# Tuning a minibinder against a DNA repair methyltransferase

The starting design is a helical minibinder of 74 residues. It sits with its first and third helices against a helix and neighbouring loops of its target, a methylated-DNA--[protein]-cysteine S-methyltransferase from an unclassified Nitrospirota bacterium.

Target sequence: MSIVVKTDWGWIGVRATDRGIARVVLPCRRRADALSEIAPARSPSPSGRGEGEGVAVRLEKRAISLLADYFRTGRMDWNLPLDLGGATDFEKVVWQAARGIPPGSVVTYGEMARRIGKPGAARAVGRALGRNPVPVAVPCHRIVGANGRLTGFSAPGGVELKARLIFHERAYGRE

Starting binder: MFDIDLDKDINMLEQLLDHVAKRDKKLAKFVEKLIKKLKRAKKKGTITDEDLEEIKEEYKKIPKGLEKNFFKDD

Modelled complex:
Amino acid sequence: MSIVVKTDWGWIGVRATDRGIARVVLPCRRRADALSEIAPARSPSPSGRGEGEGVAVRLEKRAISLLADYFRTGRMDWNLPLDLGGATDFEKVVWQAARGIPPGSVVTYGEMARRIGKPGAARAVGRALGRNPVPVAVPCHRIVGANGRLTGFSAPGGVELKARLIFHERAYGRE
Amino acid sequence: MFDIDLDKDINMLEQLLDHVAKRDKKLAKFVEKLIKKLKRAKKKGTITDEDLEEIKEEYKKIPKGLEKNFFKDD
């Protein structure tokens, strides 16, 4: 439960630092796959029992709870800090703008480029969204191509997961 | 807010169908029937509040067969 948890969609994962959530792993069929996707080369403080760091572990437990609720209900109010320390300024602008898209809604890559004041940057927006380390918390699945096109460079699983997230939110997303 | 655009939803569901048709026949059948329902609503030309609620209930029923697709293979 501290790093990965099983949901009806599969195994999801979260990793945090003392500064915030650094990684979210979308559902995997096997627990081992989720662990592989979430791990850096080493864990930050696996032996921190009684010591400390409880900050990162507490953030992970809270994030897992929010994500589990999301996969059950299509709703989430992400109120946890994110640790995006490796991100460019452009990536942060794009990801912050993506957080403004309500659940169940979609916008195009071109519209995102316009919203951030850089019309014509749709391809760069797509690249920034592809580097999103915290999907769902930053809802990159809500950005699509013209007329709802879900592909661009996706592997087949990418289109299917993206569609499933959107329609999950449409089923429940009234808020 | 939820803003319905039947052309966009149909196109997204058709893309989903194409990706699952050979791997998950139960999901493919459900999505195909859902696409037909949305196309009939589009031909009607007007979406009532009742139509919208029916569409949302169908979205809740999408089977969880997408688990296979998360791990993706062909």

The binder's M12, L13, Y59 and I62 gather around the target's F167. On either side, the binder's D9 forms a salt bridge with target R170, and its R23 forms another with target E160. The binder's tail reaches across to the target loop at P27, C28 and R29.

Every structure and outcome here is computed, and none has been confirmed by experiment. Each step mutates the best design so far, called the reference, and is compared with it.

## Step 1: Q15→S/D73→Q

The binder's Q15, in the first helix, lies against target R149 and L150 and hydrogen-bonds to the backbone of G148 and L150. D73, in the tail, has no steady partner.

I'd call Q15→S/D73→Q a winner for predicted binding. S15 retains the bond to L150, Q73 meets target R29, and the pose shifts, bringing the binder's P63 onto target F167. A shorter side chain may let the helix settle differently against the loop, but the two mutations cannot be separated. Both go into the reference.

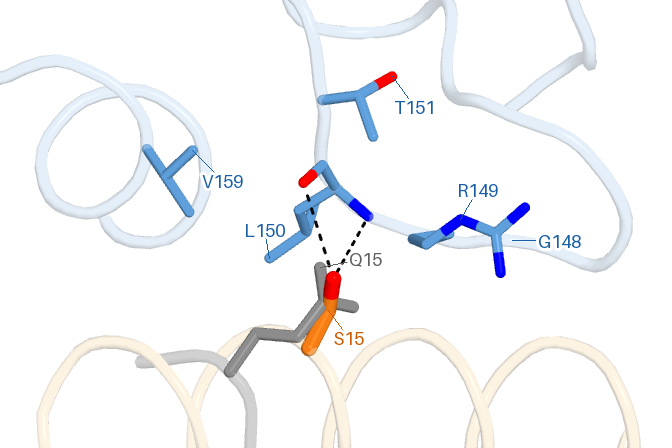
Q15→S beside target G148, R149 and L150, with the old side chain in gray, the new one in orange and the target's residues in blue. Each close-up shows one of several predicted models, with close polar atoms joined by dashes; the description keeps to bonds found in a majority of the models.

## Step 2: L66→I

L66, in the binder's third helix, rests against E160, A163 and R164 of the target helix.

Judged against the reference, the L66→I variant's modelled hold on the target is looser. Of those partners, I66 reaches only R164. Isoleucine has the same size as leucine but branches closer to the backbone, which probably suits this surface less well. L66 stays.

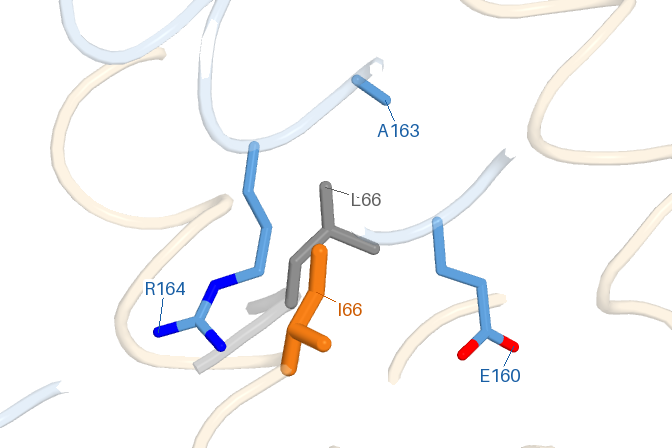
L66→I with target E160, A163 and R164.

## Step 3: D74→N

D74 is the binder's last residue and makes no lasting contact with the target.

The predicted outcome of D74→N is no real change in engagement. N74 only grazes target R29, so the side chain's charge seems to matter little out here. The mutation is not adopted.

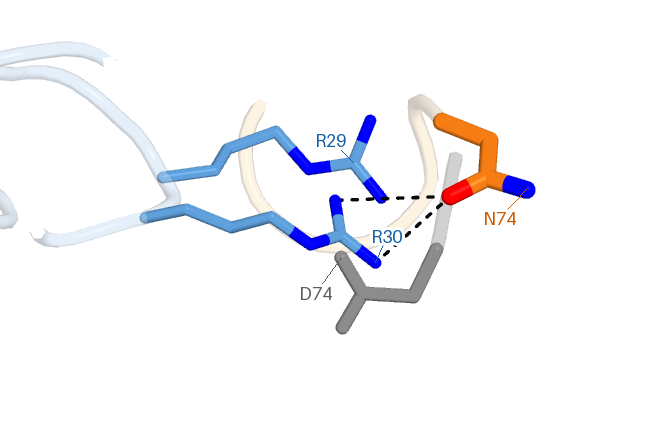
D74→N near target R29 and R30, with the old binder laid onto the new pose.

## Step 4: V20→H/D74→E

V20, late in the binder's first helix, touches target E160, while D74 is still free of the interface.

Carrying V20→H/D74→E, the binder is predicted to bind less well than the reference. H20 still touches E160, E74 finds no partner, and the binder's F70 leaves target C28 and R29. A bulky ring replacing a compact valine is the likelier culprit, though neither mutation is tested alone. Both are dropped.

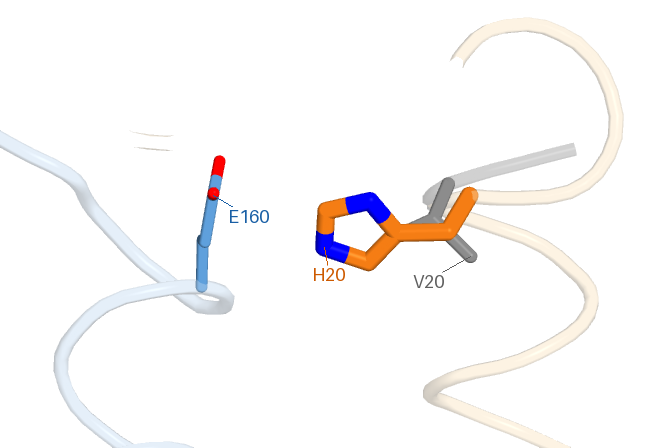
V20→H next to target E160.

## Step 5: F2→Y

F2, in the loop that opens the binder, leans on target R170.

I'd call F2→Y neutral for predicted binding. Y2 stays on R170 and also reaches target G104. Either aromatic ring can lie along an arginine side chain, and the added hydroxyl apparently offers little more. The reference keeps F2.

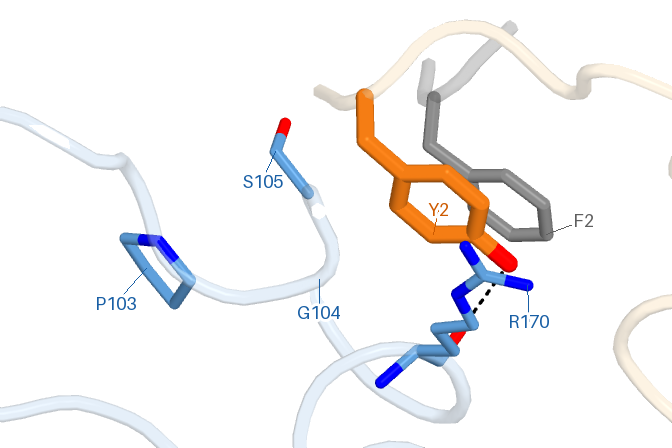
F2→Y with target G104, S105 and R170.

## Step 6: I62→V

I62, in the third helix, belongs to the binder's cluster around target F167.

Against the reference, the I62→V variant's computed hold is neither firmer nor looser. V62 still touches F167, and the pose shifts so that the binder's L16 and F30 meet that ring as P63 leaves it. The neighbours may be making up for the missing methyl group. I62 remains.

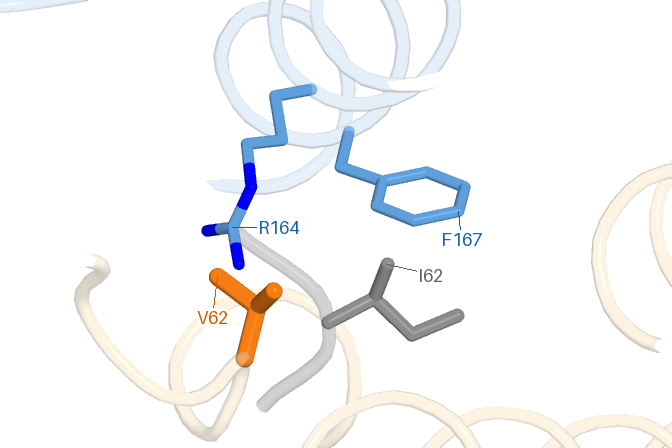
I62→V beside target R164 and F167.

## Step 7: F2→Y/L13→V

The binder's F2 lies on target R170, and L13 presses on target F167 from the first helix.

The predicted outcome of F2→Y/L13→V is a large loss of engagement. Both new residues keep the old partners, so the contacts alone do not explain the size of the drop. Since F2→Y by itself is neutral on this same reference, suspicion falls on L13→V. Valine is shorter and less comfortable in a helix, and may cover F167 less snugly. Neither mutation is kept.

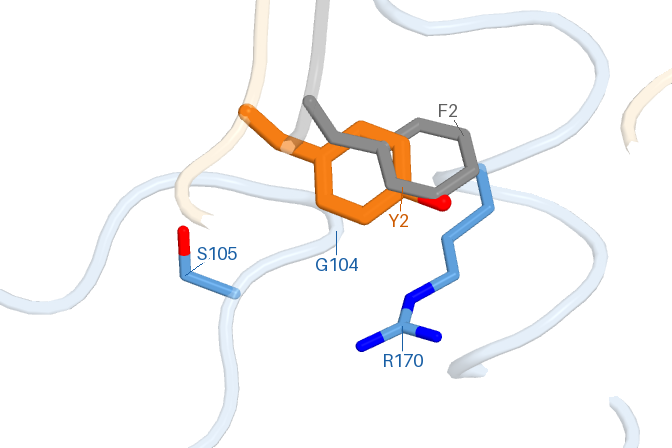
F2→Y, one mutation of the pair, with target G104, S105 and R170.

## Step 8: D9→E

D9, early in the binder's first helix, forms the salt bridge with target R170.

With D9→E, the binder's expected binding is weaker than the reference's. E9 still makes the bridge, while far away the binder's F70 comes off target C28 and R29. The longer side chain may pair with R170 in a less favorable geometry, although the contacts give no clear cause. D9 stays.

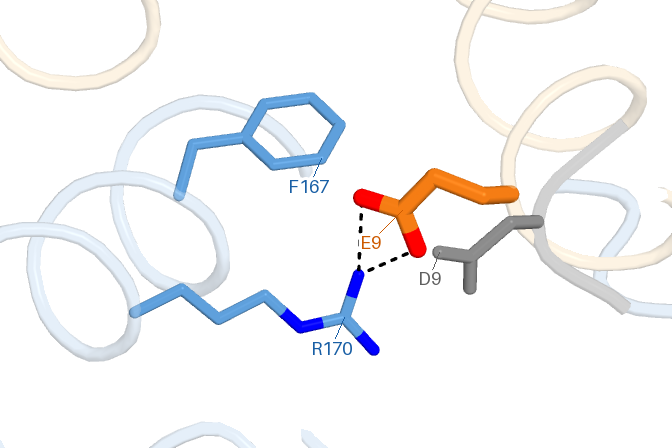
D9→E with target F167 and R170.

## Step 9: N11→G

The binder's N11, also in the first helix, touches target N147 and hydrogen-bonds to its backbone.

I'd call N11→G a winner in the prediction. G11 only brushes target N147, G148 and R149, but the binder's neighbouring M12 gains a backbone-to-backbone hydrogen bond with G148. Glycine usually costs a helix some stability, yet removing the side chain here seems to let the main chains approach each other. G11 joins the reference.

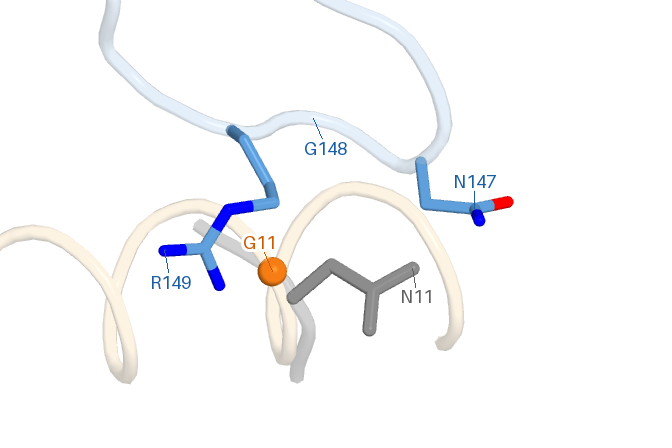
N11→G against target N147, G148 and R149.

## Step 10: F2→L/E67→R

In the updated reference, the binder's F2 touches target G104 and R170. E67, in the third helix, lies against target R164.

Compared with the reference, the F2→L/E67→R variant has a looser predicted hold. L2 makes only glancing contact with target R170 and G173. R67 hydrogen-bonds to the backbone of target D8, but puts a positive charge close to R164. The missing ring, the repulsion or both could be responsible, and the pair is discarded.

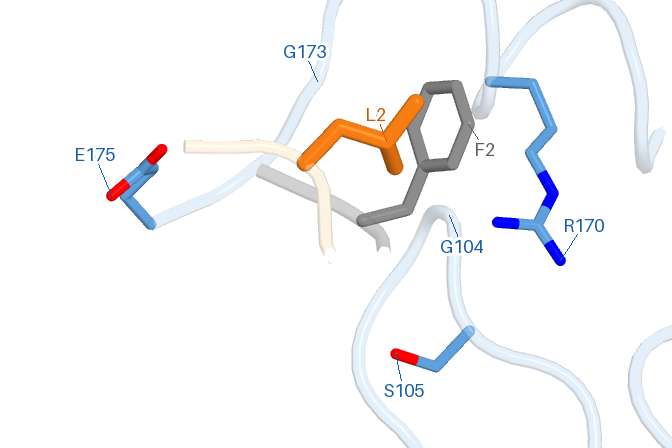
F2→L near target G104, R170 and G173.

## Step 11: E67→G

This time the binder's E67, the neighbour of target R164, is mutated alone.

For modelled engagement, E67→G amounts to no change. G67 hardly reaches R164, and the binder's tail rearranges, with F71 taking over from F70 at target C28 and R29. The glutamate appears dispensable despite the opposite charge beside it. The reference is left as it is.

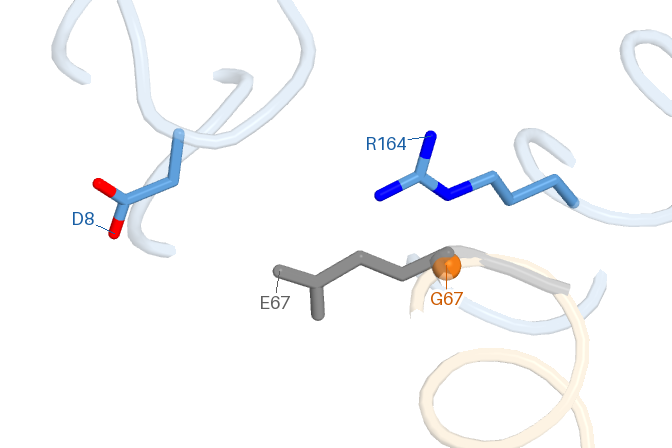
E67→G with target D8 and R164.

## Step 12: F2→Y/D7→E

The binder's F2 sits on target G104 and R170, and D7, in the first helix, just skims target N147.

Carrying F2→Y/D7→E, the binder is essentially unchanged in predicted binding. Y2 has the same partners as F2 and E7 makes fuller contact with N147, while the binder's F70 and Q73 lose hydrogen bonds to target R29. These changes at the edges may be minor or may cancel. Neither mutation goes forward.

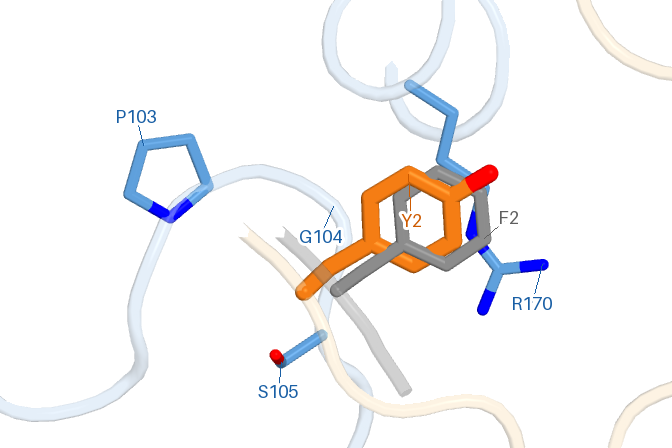
F2→Y, one of the two mutations, with target P103, G104 and R170.

## Step 13: L66→Y/F71→T

The binder's L66 covers target E160, A163 and R164. F71, in the tail, currently rests on target W9 and G10.

I'd call L66→Y/F71→T a heavy loser for predicted binding. Y66 touches target L161 and R164 but gives up E160 and A163, and T71 has no stable contact. As with isoleucine, a different shape at position 66 seems to fit poorly, though losing the ring at 71 could matter just as much. Both original residues stay.

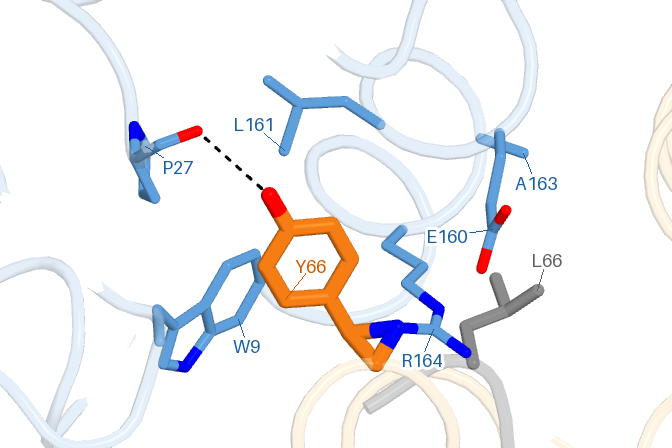
L66→Y among target E160, L161, A163 and R164.

## Step 14: H19→S/E67→G

H19, in the binder's first helix, touches target V159, and E67 lies against target R164.

Next to the reference, the H19→S/E67→G variant's computed hold is firmer. S19 keeps V159 and adds a hydrogen bond to target E160. G67 again scarcely meets R164, and the binder's F70 moves onto target E160, L161 and R164.

Because E67→G alone is neutral on this reference, the gain probably comes from H19→S, by itself or in concert with the glycine. A small hydroxyl side chain is a natural partner for a nearby carboxylate. Both mutations enter the reference.

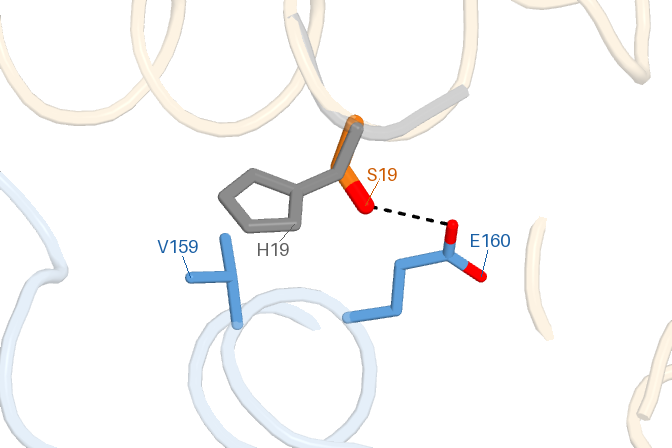
H19→S with target V159 and E160.

## Step 15: F2→R/F70→V

These phenylalanines lie at opposite ends of the binder, F2 on target G104 and R170, and F70 on target E160, L161 and R164.

The expected outcome of F2→R/F70→V is a large loss of engagement. R2 holds no contact, perhaps repelled by R170, and of F70's partners V70 reaches only R164. Each mutation removes a broad aromatic surface, so the loss cannot be assigned to just one. The pair is rejected.

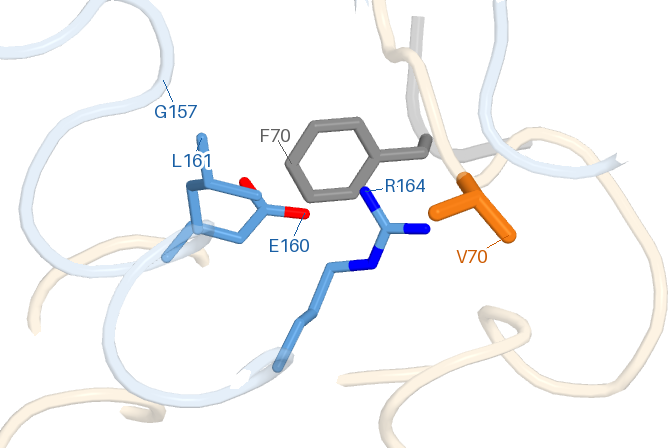
F70→V beside target E160, L161 and R164.

## The resulting design

The best design is the one from step 14, carrying N11→G/Q15→S/H19→S/E67→G/D73→Q. Its modelled interface is confident, and it is predicted to bind far better than the starting design.

Final binder: MFDIDLDKDIGMLESLLDSVAKRDKKLAKFVEKLIKKLKRAKKKGTITDEDLEEIKEEYKKIPKGLGKNFFKQD

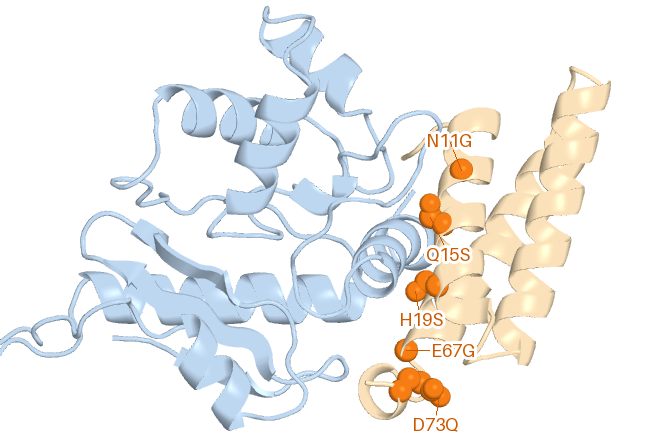
The whole final complex, with the target in pale blue, the binder in pale orange and the side chains that differ from the start as orange spheres.

## What this target wants

The predictions favor a hydrophobic core on the target helix. The binder's L13, Y59, I62 and P63 surround target F167, M12 lies against L150 and I166, and L16 and L66 cover E160 and A163. Leucine is favored at 66 and probably at 13, whereas 62 tolerates valine.

Where the binder's first helix passes target N147 to L150 and V159 to E160, the predictions favor small residues. Glycine at binder position 11 allows a backbone bond to target G148, and serines at 15 and 19 hydrogen-bond to the L150 backbone and to E160. Salt bridges frame this core, from binder D9 to target R170, K8 to E111 and R23 to E160, with aspartate preferred over glutamate at 9.

At the binder's ends, the predictions favor aromatic rings at 2, 70 and 71, although these are only ever removed alongside another mutation. With the same caveat, they argue against histidine at 20 and against arginines facing target R164 or R170. Above all, keeping a residue's charge or hydrophobicity is not enough here, since even D9→E and L66→I weaken predicted binding.